A minibinder for a Bordetella pertussis protein

Target, the various environmental stresses-induced protein of Bordetella pertussis (possibly a single domain): MFQHFELGQLPVSPWRNGGGATREVARHPQGAAADGFEWRVSVADIGADGPFSAYPGIDRSITLLEGAGVRMHSADGTLDHLLDVALRPFAFAGEHAIDATLLGGPSRDFNVMTRRGRWRAEARVLHGQAVLAPAPAWCGAPRPAPSTPRRWAARAD

Starting binder, 71 residues: MKTKTYFLIQIKRPFDDDDDDDDDVPWYVTIIGPNGKNIIVVYEAEDVDIDDEEEEEEIIEEMLEYLEELL

Here is the predicted structure of the unmutated complex.
Amino acid sequence: MFQHFELGQLPVSPWRNGGGATREVARHPQGAAADGFEWRVSVADIGADGPFSAYPGIDRSITLLEGAGVRMHSADGTLDHLLDVALRPFAFAGEHAIDATLLGGPSRDFNVMTRRGRWRAEARVLHGQAVLAPAPAWCGAPRPAPSTPRRWAARAD
Amino acid sequence: MKTKTYFLIQIKRPFDDDDDDDDDVPWYVTIIGPNGKNIIVVYEAEDVDIDDEEEEEEIIEEMLEYLEELL
Repeated sequence: MFQHFELGQLPVSPWRNGGGATREVARHPQGAAADGFEWRVSVADIGADGPFSAYPGIDRSITLLEGAGVRMHSADGTLDHLLDVALRPFAFAGEHAIDATLLGGPSRDFNVMTRRGRWRAEARVLHGQAVLAPAPAWCGAPRPAPSTPRRWAARAD
Repeated sequence: MKTKTYFLIQIKRPFDDDDDDDDDVPWYVTIIGPNGKNIIVVYEAEDVDIDDEEEEEEIIEEMLEYLEELL
């Protein structure tokens, strides 16, 4: 059974530092505490420069949905990434102490967190020309294929 | 015709999970789209044959059709 949400209908969790808010799409197990989840999917609205929380033992992926994006950098210099291309996932270890710097106004970002060794996440970007519209009556005619980049088929996380 | 872009996340067990070739492993899919729109479709299953790529693609196509009907 498919479920759907408009993003604005999801519960908002403001960050303790006041610099943004998170809307959780799902977590596993449902109702797990912040340090007990196996995986979590959320959308964050980042409205000010500031740190990301660290998540030991968690693999992360962040994808820009809207805005000019953020620079993500760690104080020890081991991670420095411009998240400035919409719908281009960036994978990183949750142990990094990340500082985010807005590149040009608020940033909306899709976040996936998976417990390392137990789950993995794969991201794909799908491009459709006719958006999978079949012929008006199905009579055995092949459906038009969506225009999908091949690179996600080989991607880890 | 318009070009639409969707963002899809699949969450599943690691490919090289130990000794068991379980065909009923959990599979979670989230699709956001199109073009960064604020609609999210979620599918969750515990009995999907994860080794059947055709079944996975059929479900994803159904999710995309479902999403298009919401627009």

The site is mostly strands. The binder's first strand pairs with the target's backbone from Arg120 to Gly128, its third strand pairs with the target's Gln3 and Phe5, and its helix lies against the target's Phe2 and His4. All structures and outcomes here are computed predictions, and real binding may differ. Each variant makes swaps in the incumbent, the best binder so far.

1. Would Arg13Glu in the first strand, with Asn38His in a loop, tighten or loosen the predicted grip? Loosen it. Glu13 replaces a like-charge encounter with a salt bridge to the target's Arg118, though it loses a hydrogen bond to that residue's backbone. His38 gives up asparagine's hydrogen bonds to the target's Leu7 and Arg108, which may outweigh the better charge match.

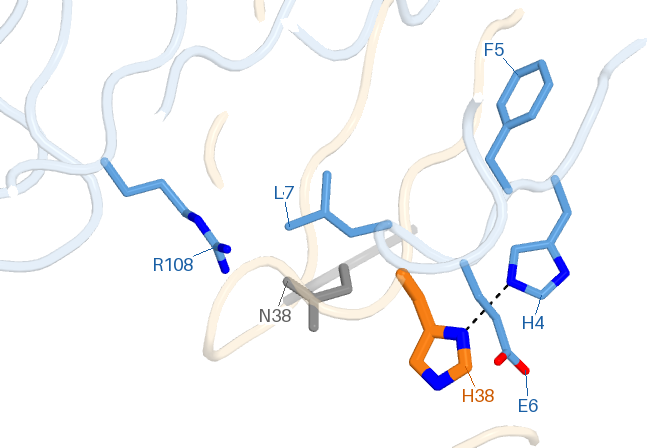
Asn38His near the target's Phe5, Leu7 and Arg108, with the old side chain gray, the new one orange and target residues blue. Throughout, dashed lines are the polar contacts of just the one model drawn; the text follows the consensus of the predictions, so the two can differ.

2. If a variant with Phe7Tyr in the first strand and Ile40Leu in the third were made, would it be expected to lose grip? Yes. Tyr7 keeps phenylalanine's contacts and adds a hydrogen bond to the target's Thr63. But Leu40 loses isoleucine's backbone bond to the target's Phe5, the pose shifts, and the binder's Asn38 leaves the target's Leu7. Disturbed strand pairing is a plausible cause, though either swap could be responsible.

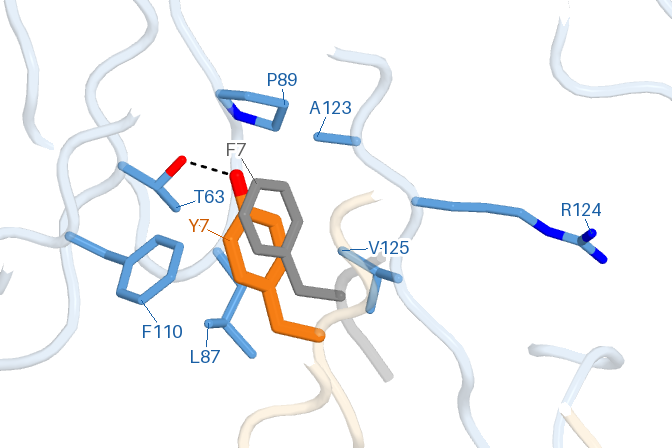
Phe7Tyr among the target's Thr63, Leu87, Pro89 and Phe110.

3. Do Pro14Val, just past the first strand, and Tyr28Phe, in the second, make a better predicted binder? Yes, and both are carried forward. Unlike proline, valine has a backbone NH to donate, and Val14 forms a backbone hydrogen bond with the target's Arg118, extending the pairing. Phe28 keeps tyrosine's contact with the target's Trp39 and adds its Ala26 and Val41. Either swap may contribute.

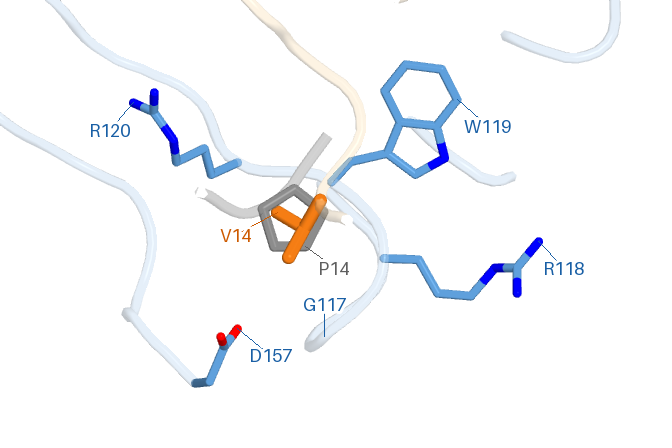
Pro14Val beside the target's Arg118, Trp119 and Arg120.

4. Is a variant with Ile9Val and Lys12Trp, both in the first strand, predicted to improve on the incumbent? Yes, and it takes over. Val9 touches the same target residues as isoleucine: Phe110, Val112 and Ala123. Trp12 removes a positive charge beside the target's Arg120 and spreads across Arg120, Ala121 and Glu122. That looks the likelier source of the gain, though the swaps are not separated.

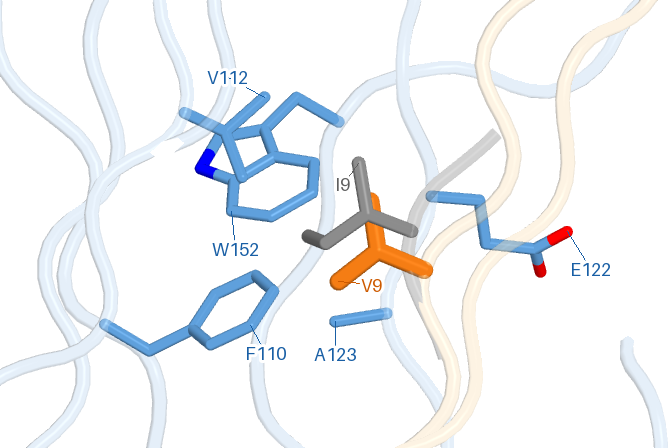
Ile9Val beside the target's Phe110, Val112 and Ala123.

5. Which is predicted to bind more strongly, the incumbent or a variant with Val42Thr in the third strand? The variant, which becomes the incumbent. Thr42 keeps the backbone bond to the target's Gln3 but loses valine's side-chain contacts with Gln3 and Phe5. Threonine has a similar strand-friendly shape and is more polar, but the contacts do not explain the gain.

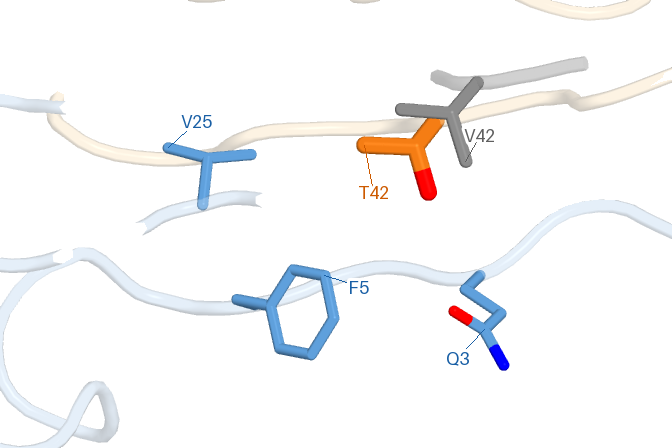
Val42Thr near the target's Gln3 and Phe5.

6. Is the first-strand pair Gln10Lys and Trp12Asn predicted to bring stronger binding, weaker binding or no change? Much weaker binding. Lys10 turns a hydrogen bond with the target's Glu122 into a salt bridge. Asn12 keeps its backbone bond but loses tryptophan's coverage of the target's Arg120 through Glu122, and the binder's Arg13 leaves the target's Arg118. The lost ring probably matters more than the new charge pair.

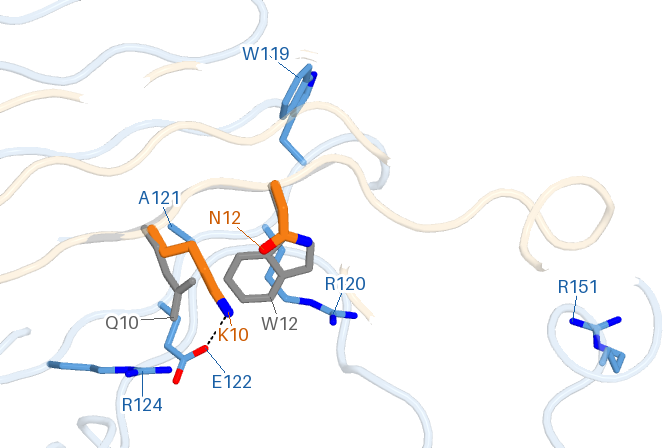
Trp12Asn and Gln10Lys beside the target's Arg120, Ala121 and Glu122.

7. Would Trp12Asn with the loop swap Asn38Ile tighten or loosen the modelled grip? Loosen it greatly. Asn12 again leaves the target's Arg120 through Glu122 uncovered. Ile38 loses asparagine's backbone bond and contact with the target's Leu7, touching its Glu66 instead. Both paired edges of the site suffer, so the blame cannot be divided.

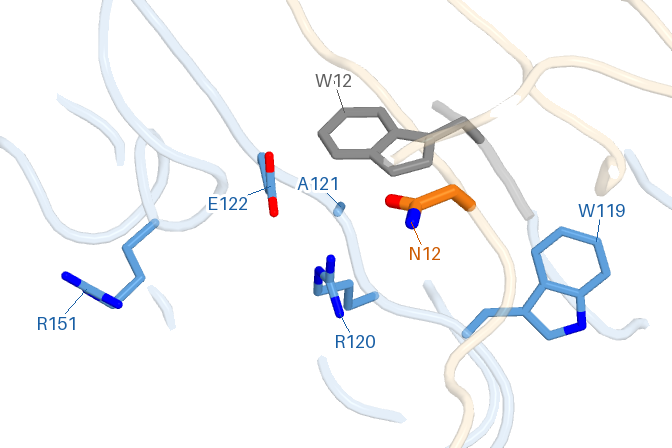
Trp12Asn beside the target's Arg120, Ala121 and Glu122.

8. If Arg13Glu were made alone, would the binder be expected to lose grip? No, it stays about the same, and the incumbent stands. Glu13 still touches the target's Trp119 but drops arginine's contacts with Arg118, this time forming no salt bridge. Relief from repulsion may offset that loss. Though the background differs, this points to Asn38His as the problem in the first variant.

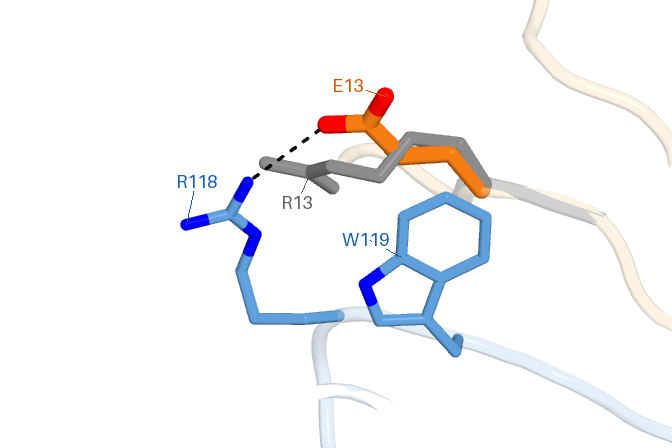
Arg13Glu near the target's Arg118 and Trp119, with the old binder laid onto the new pose.

9. Does Met63Leu, in the helix, make a better predicted binder? No, it is about the same and is not adopted. Leucine rests against the target's Phe2 as methionine does, so either hydrophobic side chain seems able to serve that ring.

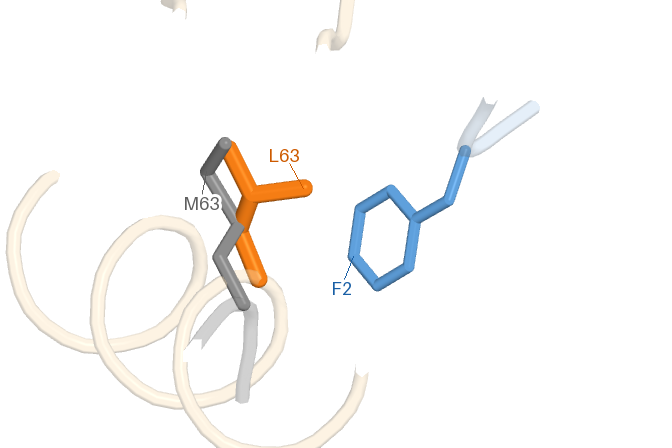
Met63Leu beside the target's Phe2.

10. Is Thr30Val in the second strand, together with Asn38Ile, a predicted improvement? No, a large step backward. Val30 reaches the target's Leu65 and Phe110, where threonine had little contact. Ile38 keeps the backbone bond to the target's Leu7 this time and also touches Leu65. Elsewhere, the binder's Arg13 leaves the target's Arg118. The added hydrophobic contacts do not account for the decline.

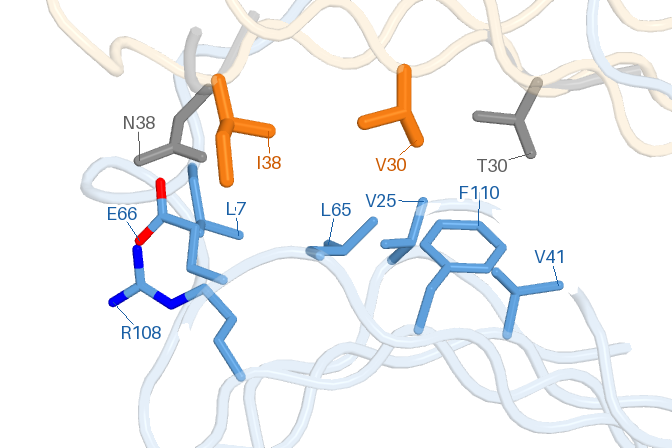
Asn38Ile and Thr30Val near the target's Leu7, Leu65 and Phe110.

11. Which is expected to bind more strongly, the incumbent or a variant with Val41Phe in the third strand? The incumbent, by far. Valine only grazes the target, whereas phenylalanine meets its His4. Meanwhile the binder's Ile11 loses the target's Val112, and Trp12 loses the target's Ala121. The bulky ring may unsettle how the first strand sits.

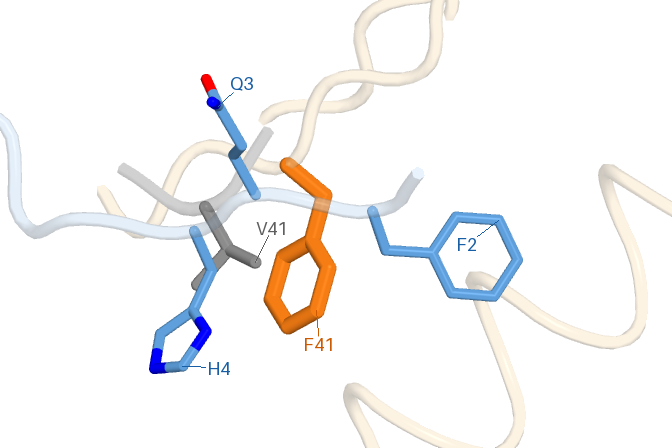
Val41Phe near the target's Phe2, Gln3 and His4.

12. Do Thr3Arg, in the opening loop, and Val29Leu, in the second strand, give a stronger, weaker or unchanged predicted binder? A weaker one. Arg3 reaches the target's His127, which threonine only brushes, and neither side chain at position 29 has steady target contact. The contacts leave this unexplained, though leucine may suit the binder's own strand less than valine.

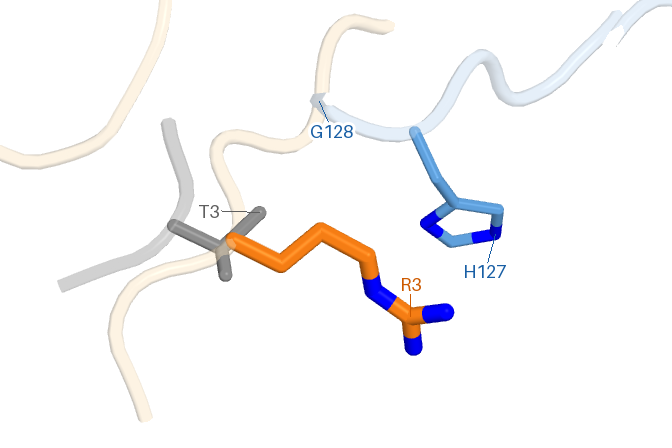
Thr3Arg near the target's His127 and Gly128.

13. Would the helix swaps Glu57Gln and Leu70Arg tighten or loosen the predicted grip? Loosen it. Neutral Gln57 loses glutamate's salt bridge to the target's Arg124, while Arg70 touches the target's His4 as leucine does. The missing charge pair is the clearest suspect, though Arg70 could share the blame.

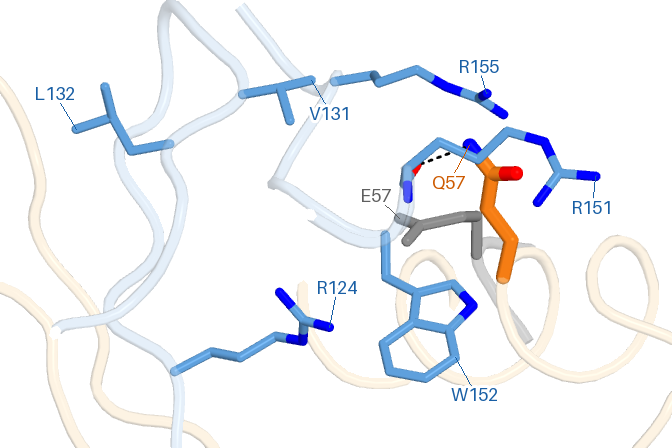
Glu57Gln near the target's Arg124.

14. If Asn38Ile were made alone, would the binder be expected to lose grip? Yes, severely. Ile38 touches the target's Leu7, Leu65 and Glu66 but lacks asparagine's backbone bond to Leu7. Since the tenth variant keeps that bond and still fares badly, the bond is probably not the whole story. Asparagine readily adopts turn shapes that isoleucine resists, and this loop may need one.

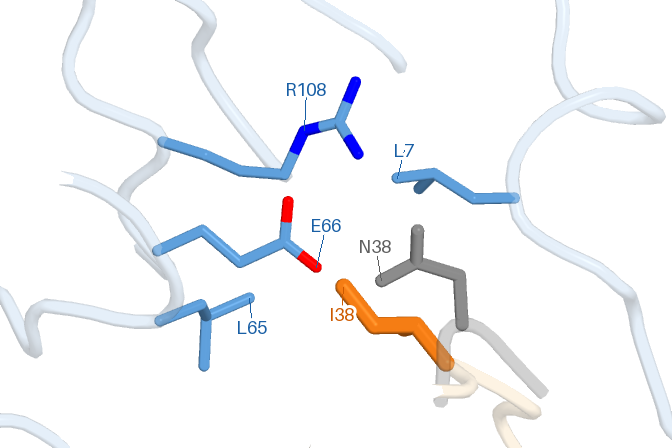
Asn38Ile near the target's Leu7, Leu65 and Glu66.

15. Does Thr30Val alone make a better predicted binder? No, it is about equal, so threonine stays. Valine firms up a faint contact with the target's Phe110, while the binder's Gln10 loses a hydrogen bond to the target's Glu122. This suggests Asn38Ile drives the decline in the tenth variant.

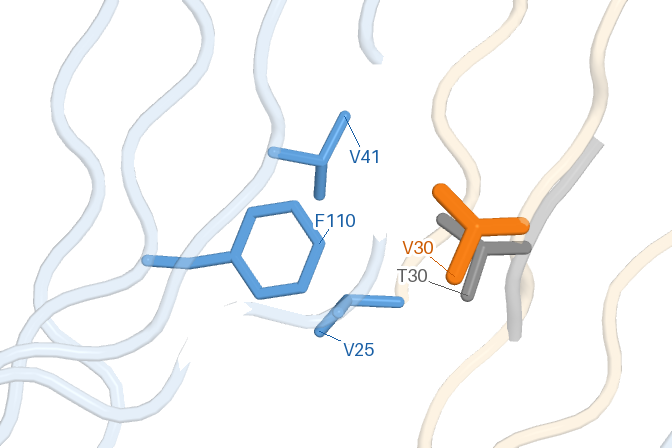
Thr30Val near the target's Val25, Val41 and Phe110.

16. Is Ile40Met, in the third strand, predicted to improve on the incumbent? No, it is a step backward. Methionine keeps the backbone bond to the target's Phe5 and the contact with Val25, but loses isoleucine's side-chain contacts with Phe5 and Leu7. Together with the leucine variant, this suggests that branching close to the backbone suits this spot.

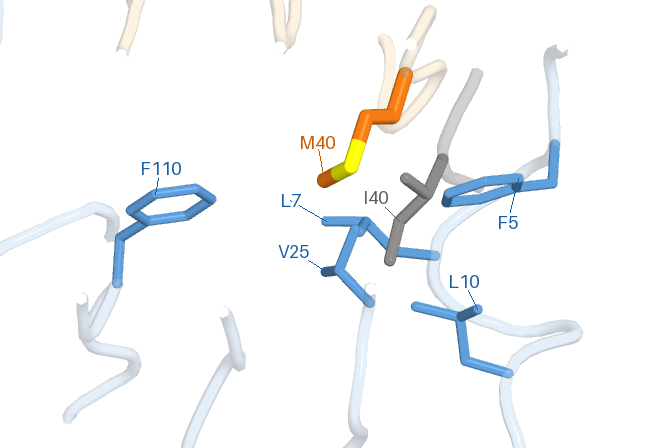
Ile40Met among the target's Phe5, Leu7 and Val25.

17. Which is predicted to bind more strongly, the incumbent or a variant with Glu62Gly in the helix? Neither, so the incumbent remains. Glycine gives up most of glutamate's contact with the target's Phe2. That contact seems dispensable, perhaps because the binder's Tyr43, Met63 and Tyr66 also surround the ring.

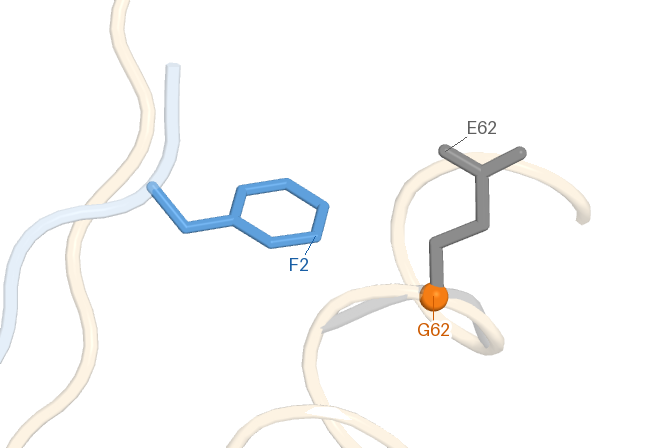
Glu62Gly near the target's Phe2, with the old binder laid onto the new pose.

18. Are Trp12His in the first strand and Pro26Met in a loop expected to bring stronger binding, weaker binding or no change? Weaker binding. Met26 touches the target's Trp119 as proline does. His12 still meets the target's Arg120 but no longer Ala121 or Glu122, and the binder's Arg13 leaves the target's Arg118. The smaller ring probably covers too little, although losing proline's stiffness could also matter.

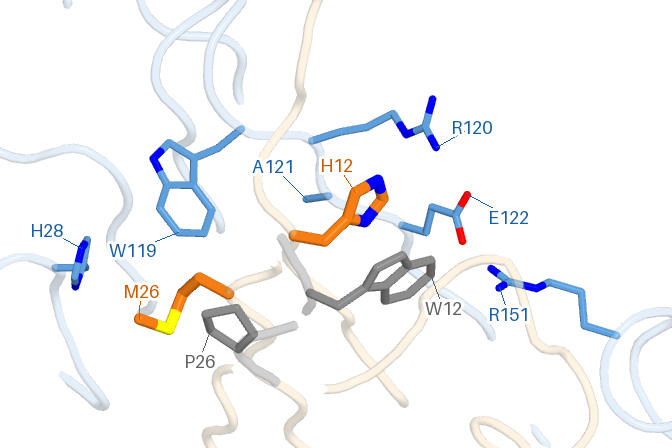
Trp12His and Pro26Met near the target's Trp119, Arg120, Ala121 and Glu122.

The best design overall is the fifth variant, carrying Ile9Val, Lys12Trp, Pro14Val, Tyr28Phe and Val42Thr. It is predicted to bind far better than the start, with a confidently modelled interface.

Final binder: MKTKTYFLVQIWRVFDDDDDDDDDVPWFVTIIGPNGKNIIVTYEAEDVDIDDEEEEEEIIEEMLEYLEELL

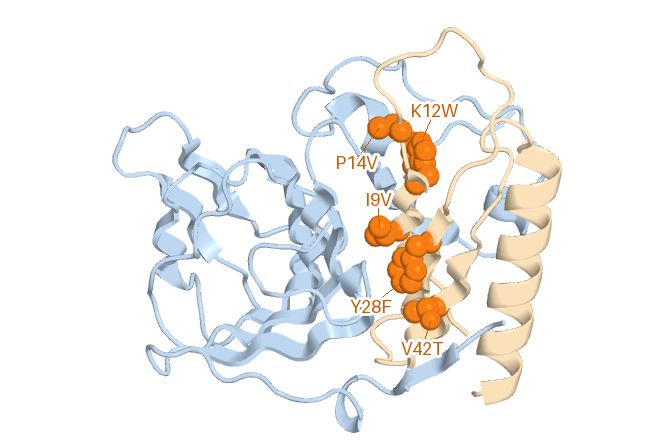
The final complex, with the target pale blue, the binder pale orange and side chains that differ from the start as orange spheres.

What does this target want from a binder? The predictions favor backbone pairing along both edges of the site, from its Arg118 to Gly128 and from its Gln3 to Leu7, with hydrophobic side chains between. The binder's Phe7, Val9, Ile11, Phe28 and Ile32 cover the surface around the target's Trp39, Phe110 and Val112, while its helix covers the target's Phe2 and His4.

On the binder, the clearest predicted preferences are asparagine at 38, isoleucine at 40, compact valine at 41 and threonine at 42. Combined swaps also point to a large aromatic at 12, a backbone hydrogen-bond donor at 14 and a negative charge at 57 facing the target's Arg124. Positions 13, 30, 62 and 63 tolerate the swaps tried. The predictions argue against isoleucine at 38, a bulky ring at 41, methionine at 40 and probably a smaller side chain at 12, and against trading any of these fits for an extra salt bridge or hydrophobic contact.